Ranking nanobody variants against a universal stress protein

The target is a universal stress protein from Loigolactobacillus, or possibly one domain of it. The site is a mostly helical surface with adjoining loops, and the binder is a 123-residue nanobody.

Target sequence: MLEKKRQILVAVDGSPQAQRAFVKGVQIARQSQGQLHLLAVLDIWNRDYQYDFHHDQNRDDFTTQLVQRTEKQLQQLQADAHDLGLADCAYHIRFGNPRTVIAHDFVQDHQIDLILVGATGKGAVTRMLIGSTANYITRAAPCDVLVVHSAL

Starting nanobody: QVQLQESGGGLVQAGGSLRLSCTTSGFTSSILVISWFRQAPGEEREFVGAIYTAGDGTDYADSVKGRFTISRDNAKNTFYLQMNSLKTEDTAVYYCAALVRAEIGSKAPSKYWGQGTQVTVSS

Predicted structure:
Amino acid sequence: MLEKKRQILVAVDGSPQAQRAFVKGVQIARQSQGQLHLLAVLDIWNRDYQYDFHHDQNRDDFTTQLVQRTEKQLQQLQADAHDLGLADCAYHIRFGNPRTVIAHDFVQDHQIDLILVGATGKGAVTRMLIGSTANYITRAAPCDVLVVHSAL
Amino acid sequence: QVQLQESGGGLVQAGGSLRLSCTTSGFTSSILVISWFRQAPGEEREFVGAIYTAGDGTDYADSVKGRFTISRDNAKNTFYLQMNSLKTEDTAVYYCAALVRAEIGSKAPSKYWGQGTQVTVSS
Repeated sequence: MLEKKRQILVAVDGSPQAQRAFVKGVQIARQSQGQLHLLAVLDIWNRDYQYDFHHDQNRDDFTTQLVQRTEKQLQQLQADAHDLGLADCAYHIRFGNPRTVIAHDFVQDHQIDLILVGATGKGAVTRMLIGSTANYITRAAPCDVLVVHSAL
Repeated sequence: QVQLQESGGGLVQAGGSLRLSCTTSGFTSSILVISWFRQAPGEEREFVGAIYTAGDGTDYADSVKGRFTISRDNAKNTFYLQMNSLKTEDTAVYYCAALVRAEIGSKAPSKYWGQGTQVTVSS
């Protein structure tokens, strides 16, 4: 097989829209025989910076627990993808600003052909059209972006 | 109580047809996917097909494409697996499963399984 597999990214953040984006991403990857990438971007920079030098141990414990909880959830998503007949599904954790990691860094690192994002984040109201992160990604990403709304 | 209940299993001769039902009850969140699996004795569980809610269509394993069809009846909260041109290789316990939208904050959907229904295809 000499042809490049289609590279599909789903950004996950715990919102209903991201869960629907995951399901749609699995469907697209299966139908195109592509590879699915599940990405969680942890924005720990917005933590209280008063903790930086005097609370390194507390910061390390919190970050470790956050990474462990996130990985467990991504492993469950990977298992769900496998159960839906998609074997080629990988998960990733990155730190940083979600909009720049998704639209620029990860896309370049993995040669992403299609990005699926929820229209809004996990704290958003259901009737918002598009949140600021999704809006940024649709304008800035160098590949196709599918914005997924809640199915309510 | 969230429940998935399969019915319609049984014995059928090769070349015959059978329709399985998966009735859903007690769900308080949106069902994202209803899928069918099968498991023959001594084998790993095999994906058979799925119906994606919100009108996104269906998907099937290659081994059943063209023979099996998944459909739904929203009024009865029931999903169907229509199995035609059955082969002895289709003998298995068939399960339905649901991926359901989880609470805000969880990255993964909740997953529920039915109890399974036996399908036996005789030669």

Numbering runs sequentially along each chain, not by an antibody scheme. All structures and outcomes here are computed rather than measured. Each round edits the baseline, meaning the best design so far, and is compared with it.

We begin in the binder's CDR2 loop, where Y52 rests against target V23 and Q27. Is the Y52F variant a stronger binder than the baseline? Prediction: no, far weaker. The variant cannot be placed reliably on the target. Only a hydroxyl is removed, which suggests that a polar group matters here, although the contacts do not show why.

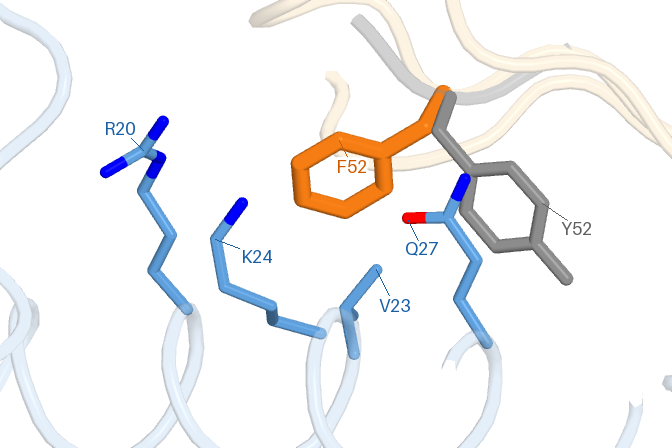
Y52F laid onto the baseline pose, with the old side chain gray, the new one orange, and target R20, V23, K24 and Q27 blue. In every panel, a dashed line is a polar contact in that particular model; the description keeps to bonds found in a majority of the models.

In CDR3, K107 lies against target V12, D13, T70 and Q73. What's the verdict on K107L? Prediction: favorable, with much stronger binding. Leucine trades target T70 for L74 and adds a backbone hydrogen bond to Q73. A branched hydrocarbon probably suits this partly nonpolar patch better than a long, charged side chain. K107L joins the baseline.

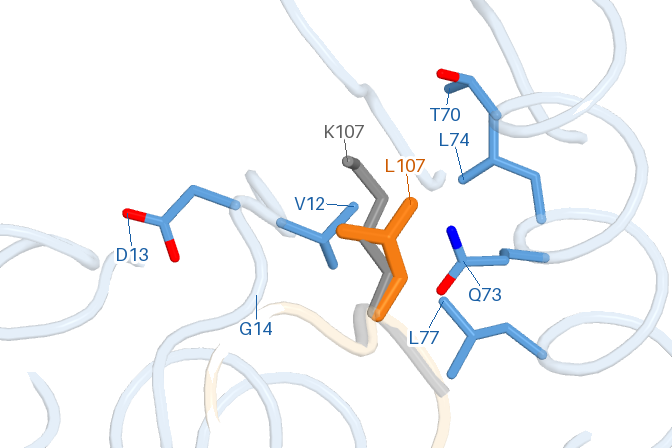
K107L beside target V12, D13, T70, Q73 and L74.

Binder D56 makes a salt bridge with target K24 and a backbone hydrogen bond to Q27, while binder L99 touches target D80. Is D56S with L99D a gain or a loss for binding? Prediction: seemingly a large loss. No dependable bound arrangement emerges. Serine cannot keep the salt bridge, and aspartate could repel D80, but the two effects cannot be separated.

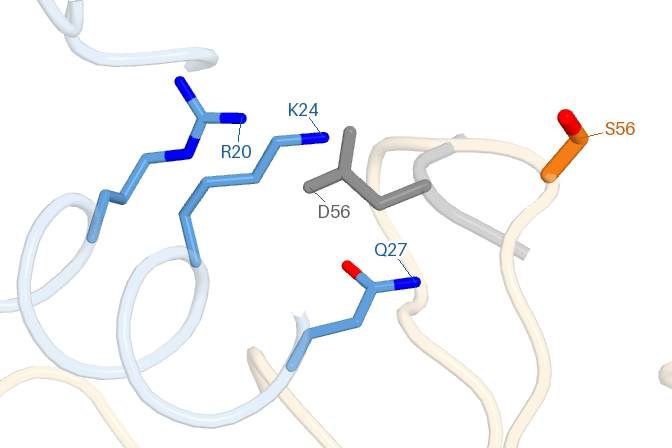
D56S laid onto the baseline pose, near target R20, K24 and Q27.

Binder A102 has a backbone hydrogen bond to target Q19, and L107 occupies the patch around target V12 and L74. Does A102H with L107K weaken or strengthen the grip? Prediction: it weakens it greatly. Histidine keeps the Q19 bond, but lysine loses V12 and L74, and binder I104 and G105 let go of target P16 and G14. Undoing the earlier gain at 107 could explain this, leaving histidine's effect unknown.

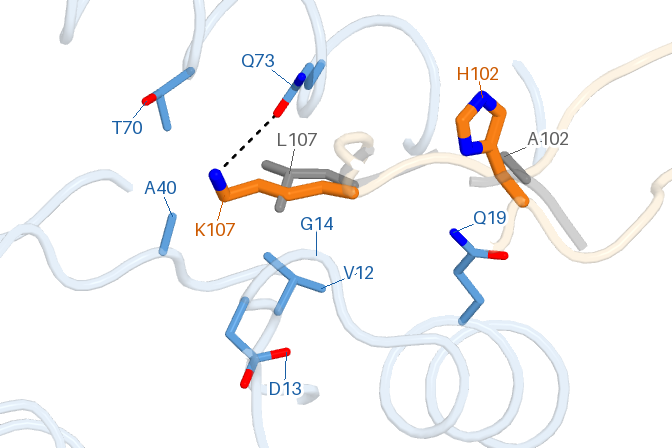
L107K and A102H with target V12, D13, G14, Q19 and Q73.

In CDR1, S30 has no consistent partner on the target. Would an S30R variant lose grip? Prediction: no, its grip stays about the same. Arginine finds no lasting contact either, which probably explains the indifference. The baseline keeps serine.

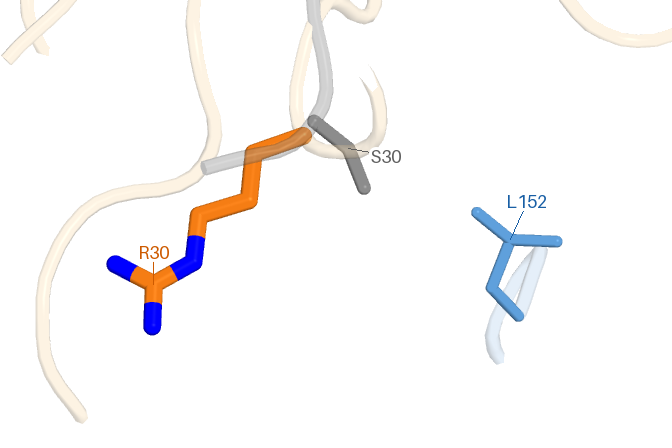
S30R with target L152.

Binder S35 only grazes target L84. Does binding get worse or better with S35R? Prediction: much worse, most likely. Arginine reaches L84 and forms a salt bridge with target D83, yet binder F47 leaves target R30, and binder D56 loses its bond to target Q27. Fitting in the long side chain may shift the surrounding interface.

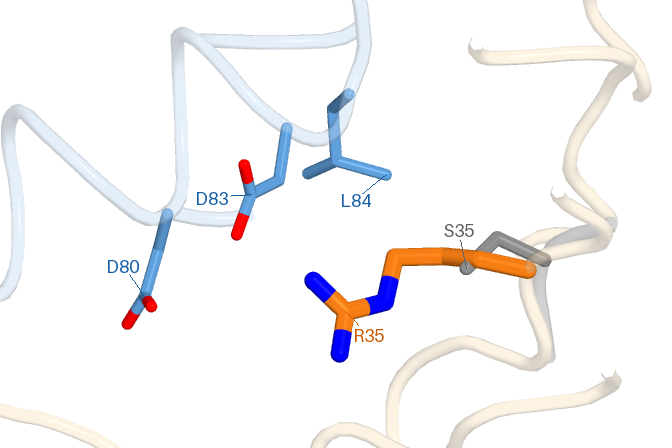
S35R beside target D80, D83 and L84.

Binder P109 lightly brushes target Q19, F22, L77 and D80. Is P109T a stronger binder than the baseline? Prediction: no, far weaker. Threonine touches Q19 and hydrogen-bonds to D80, while binder A108 loses target L77. Proline restricts the backbone, so its value may lie in shaping CDR3.

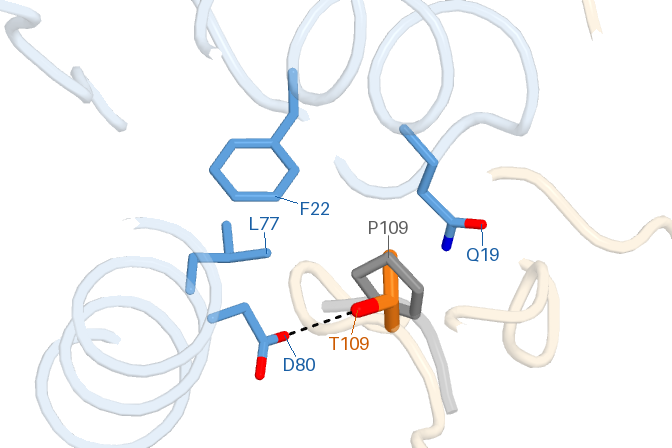
P109T among target Q19, F22, L77 and D80.

Binder Y52 sits on target V23 and Q27, and G105 shares a backbone-to-backbone hydrogen bond with target G14. What's the verdict on Y52W with G105Y? Prediction: unfavorable, with weaker binding. Tryptophan keeps both partners. The new tyrosine touches target K122, but the G14 bond disappears, as does binder I104's contact with target P16. Losing glycine may distort the loop, though this round alone cannot assign blame.

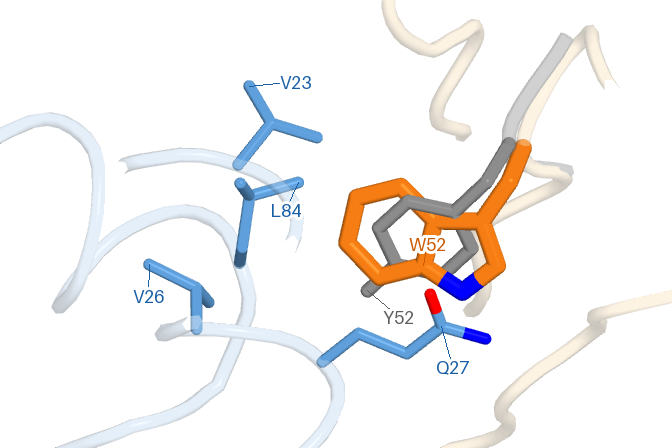
Y52W with target V23, V26, Q27 and L84.

In CDR3, R101 leans on target P16. Is R101L a gain or a loss for binding? Prediction: seemingly a gain. Leucine keeps P16 and adds target Q19, although binder F47 loses target R30. A compact nonpolar group may fit this helix better, and shedding a positive charge near target R20 could help. R101L is carried forward.

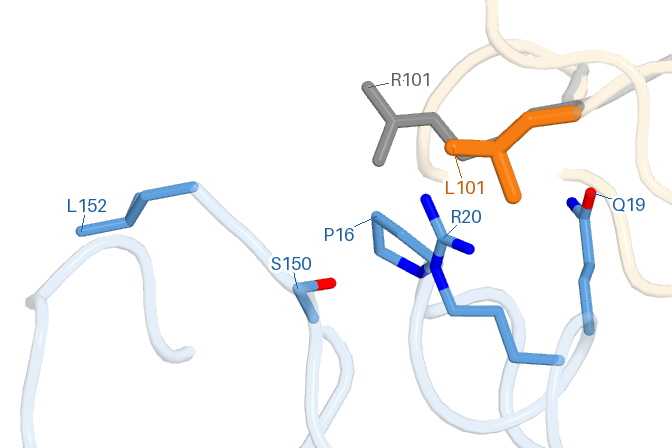
R101L beside target P16, Q19 and R20.

Binder L101 now covers target P16 and Q19, while A108 meets target Q76 and L77. Does L101G with A108V weaken or strengthen the grip? Prediction: it weakens it. Valine adds target Q73, but glycine only skims Q19, and binder L32 and P109 lose target R20 and F22, respectively. Lost leucine packing is a plausible cause, though valine may contribute.

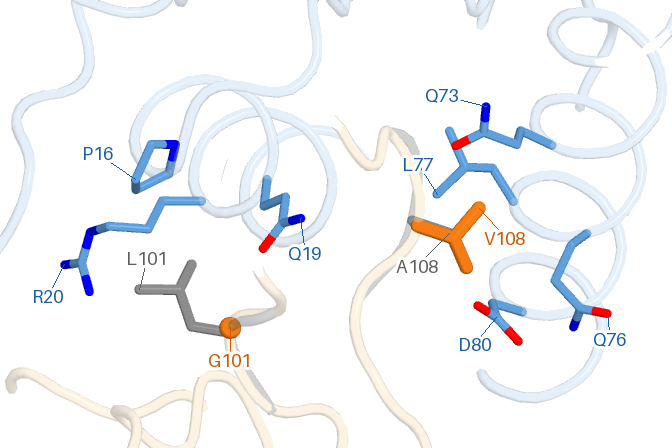
A108V and L101G with target P16, Q19, Q73, Q76 and L77.

Binder L32 lies on target R20 and V23, and L107 on target V12, D13, Q73 and L74. Would a variant with L32Y and L107Q lose grip? Prediction: yes, its grip loosens greatly. Its placement is too uncertain to read contacts from. Tyrosine may crowd the helix, glutamine may be too polar for its patch, or both.

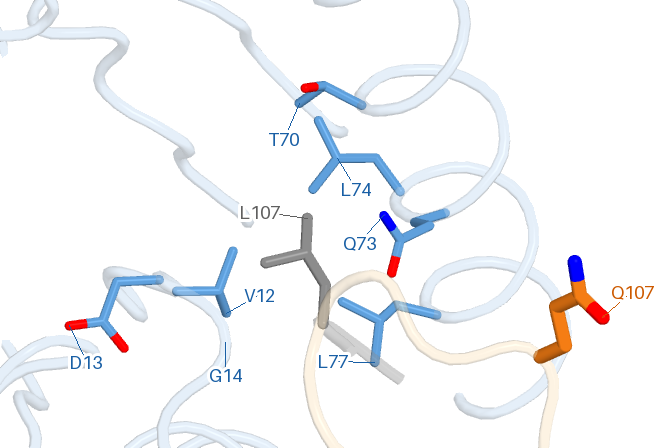
L107Q laid onto the baseline pose, near target V12, D13, Q73 and L74.

Binder G55 makes no regular contact, while A108 still touches target Q76 and L77. Does binding get worse or better with G55N and A108G? Prediction: better, most likely. Asparagine hydrogen-bonds to target Q27, glycine just brushes target Q19 and L77, and binder L99 leaves target D80. The new bond is an appealing explanation, but neither edit is tested alone. Both enter the baseline.

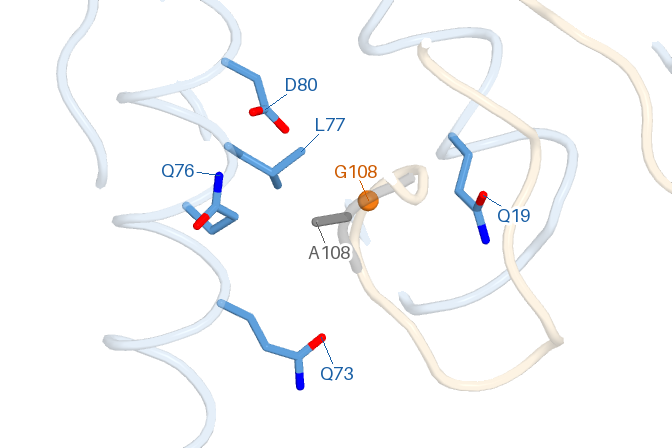
A108G near target Q19, Q76 and L77.

Binder L101 holds target P16 and Q19, and L107 reaches target V12, D13, Q73 and L74. Is the variant with L101V and L107V a stronger binder than the baseline? Prediction: no, weaker. V101 keeps only P16, and V107 touches just G14 and Q73 on the target. Binder G105 and S106 also lose their backbone hydrogen bonds. Valine is nonpolar but shorter, so reach seems to matter at one or both positions.

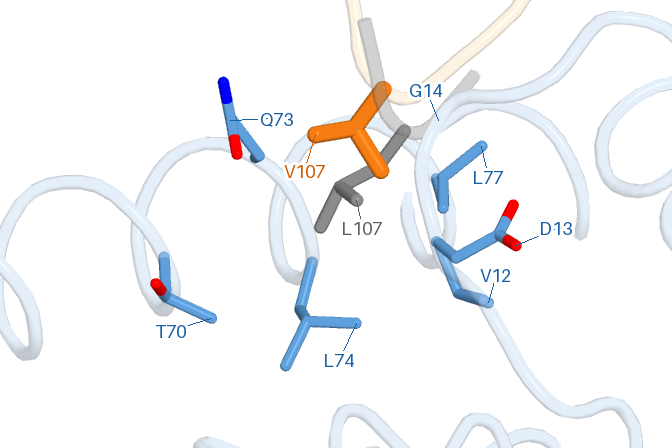
L107V with target V12, D13, G14, Q73 and L74.

Return to binder Y52, against target V23 and Q27. What's the verdict on Y52R? Prediction: unfavorable, with much weaker binding. Arginine keeps both partners and hydrogen-bonds to Q27, but brings its positive charge close to target K24. Binder S30 also loses a hydrogen bond to target R20 that this baseline has. Repulsion and the missing ring probably outweigh the new bond.

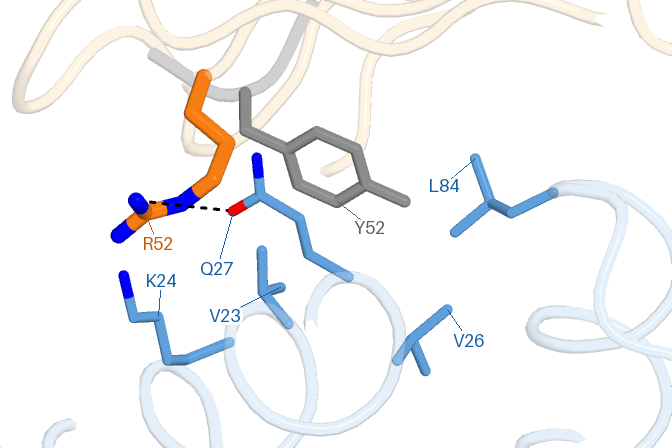
Y52R beside target V23, K24 and Q27.

Binder G108 makes only glancing contact with target Q19 and L77. Is G108P a gain or a loss for binding? Prediction: seemingly neither, a wash. Proline settles against target Q73, Q76 and L77, and the contacts do not explain why this brings no benefit. Glycine appears dispensable here, but it stays in the baseline.

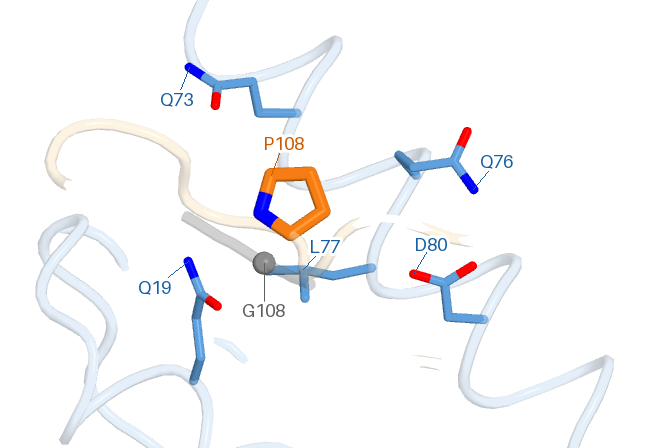
G108P with target Q73, Q76 and L77.

Binder Y52 still rests on target V23 and Q27. Does Y52W alone weaken or strengthen the grip? Prediction: neither, the grip is essentially unchanged. Tryptophan keeps both partners, adds target V26 and hydrogen-bonds to the backbone of V23. Like tyrosine, it combines an aromatic ring with a hydrogen-bond donor, which may be why it is tolerated where phenylalanine and arginine are not. This also points toward G105Y as the trouble in the earlier pair, although the baseline has since changed. Tyrosine stays.

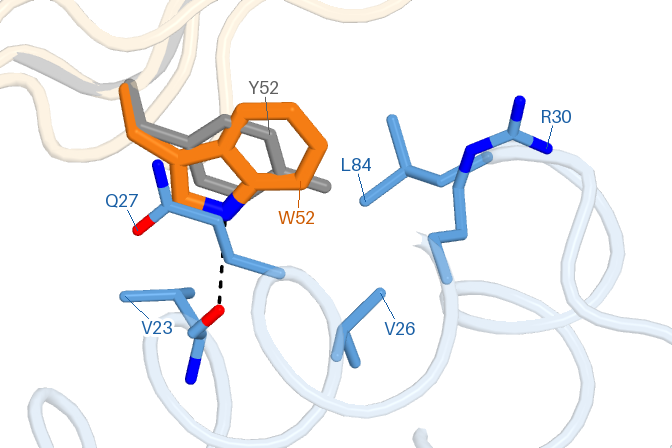
Y52W beside target V23, V26, Q27 and R30.

The best design overall carries G55N, R101L, L at 107 from K107L, and A108G, and is predicted to bind far better than the start.

Final nanobody: QVQLQESGGGLVQAGGSLRLSCTTSGFTSSILVISWFRQAPGEEREFVGAIYTANDGTDYADSVKGRFTISRDNAKNTFYLQMNSLKTEDTAVYYCAALVLAEIGSLGPSKYWGQGTQVTVSS

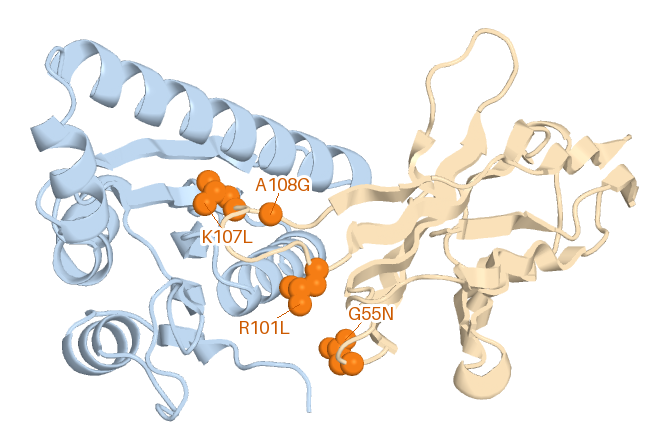
The final complex, with the target pale blue, the binder pale orange, and side chains that differ from the start as orange spheres.

So what does this target want from a binder? In CDR3, the predictions favor leucine at 107, against target V12, D13, Q73 and L74, and leucine at 101, against target P16 and Q19. Between them, binder A102, G105 and S106 make backbone hydrogen bonds to target Q19 and G14. Proline at 109 and probably glycine at 105 are worth keeping, while 108 accepts glycine or proline.

In CDR2, the predictions favor an aromatic side chain with a hydrogen-bond donor at 52, and the preferred design has asparagine at 55 bonding to target Q27. It also retains binder L32 on target R20 and V23, and salt bridges from binder D59 to target R30 and from binder K111 to target D80 and D83, though no edit tests those bridges.

The predictions argue against arginine at 35 or 52, positive charge at 101 or 107, and probably any shortening of those two leucines. A new hydrogen bond or salt bridge is not enough to recommend an edit that disturbs the contacts around it.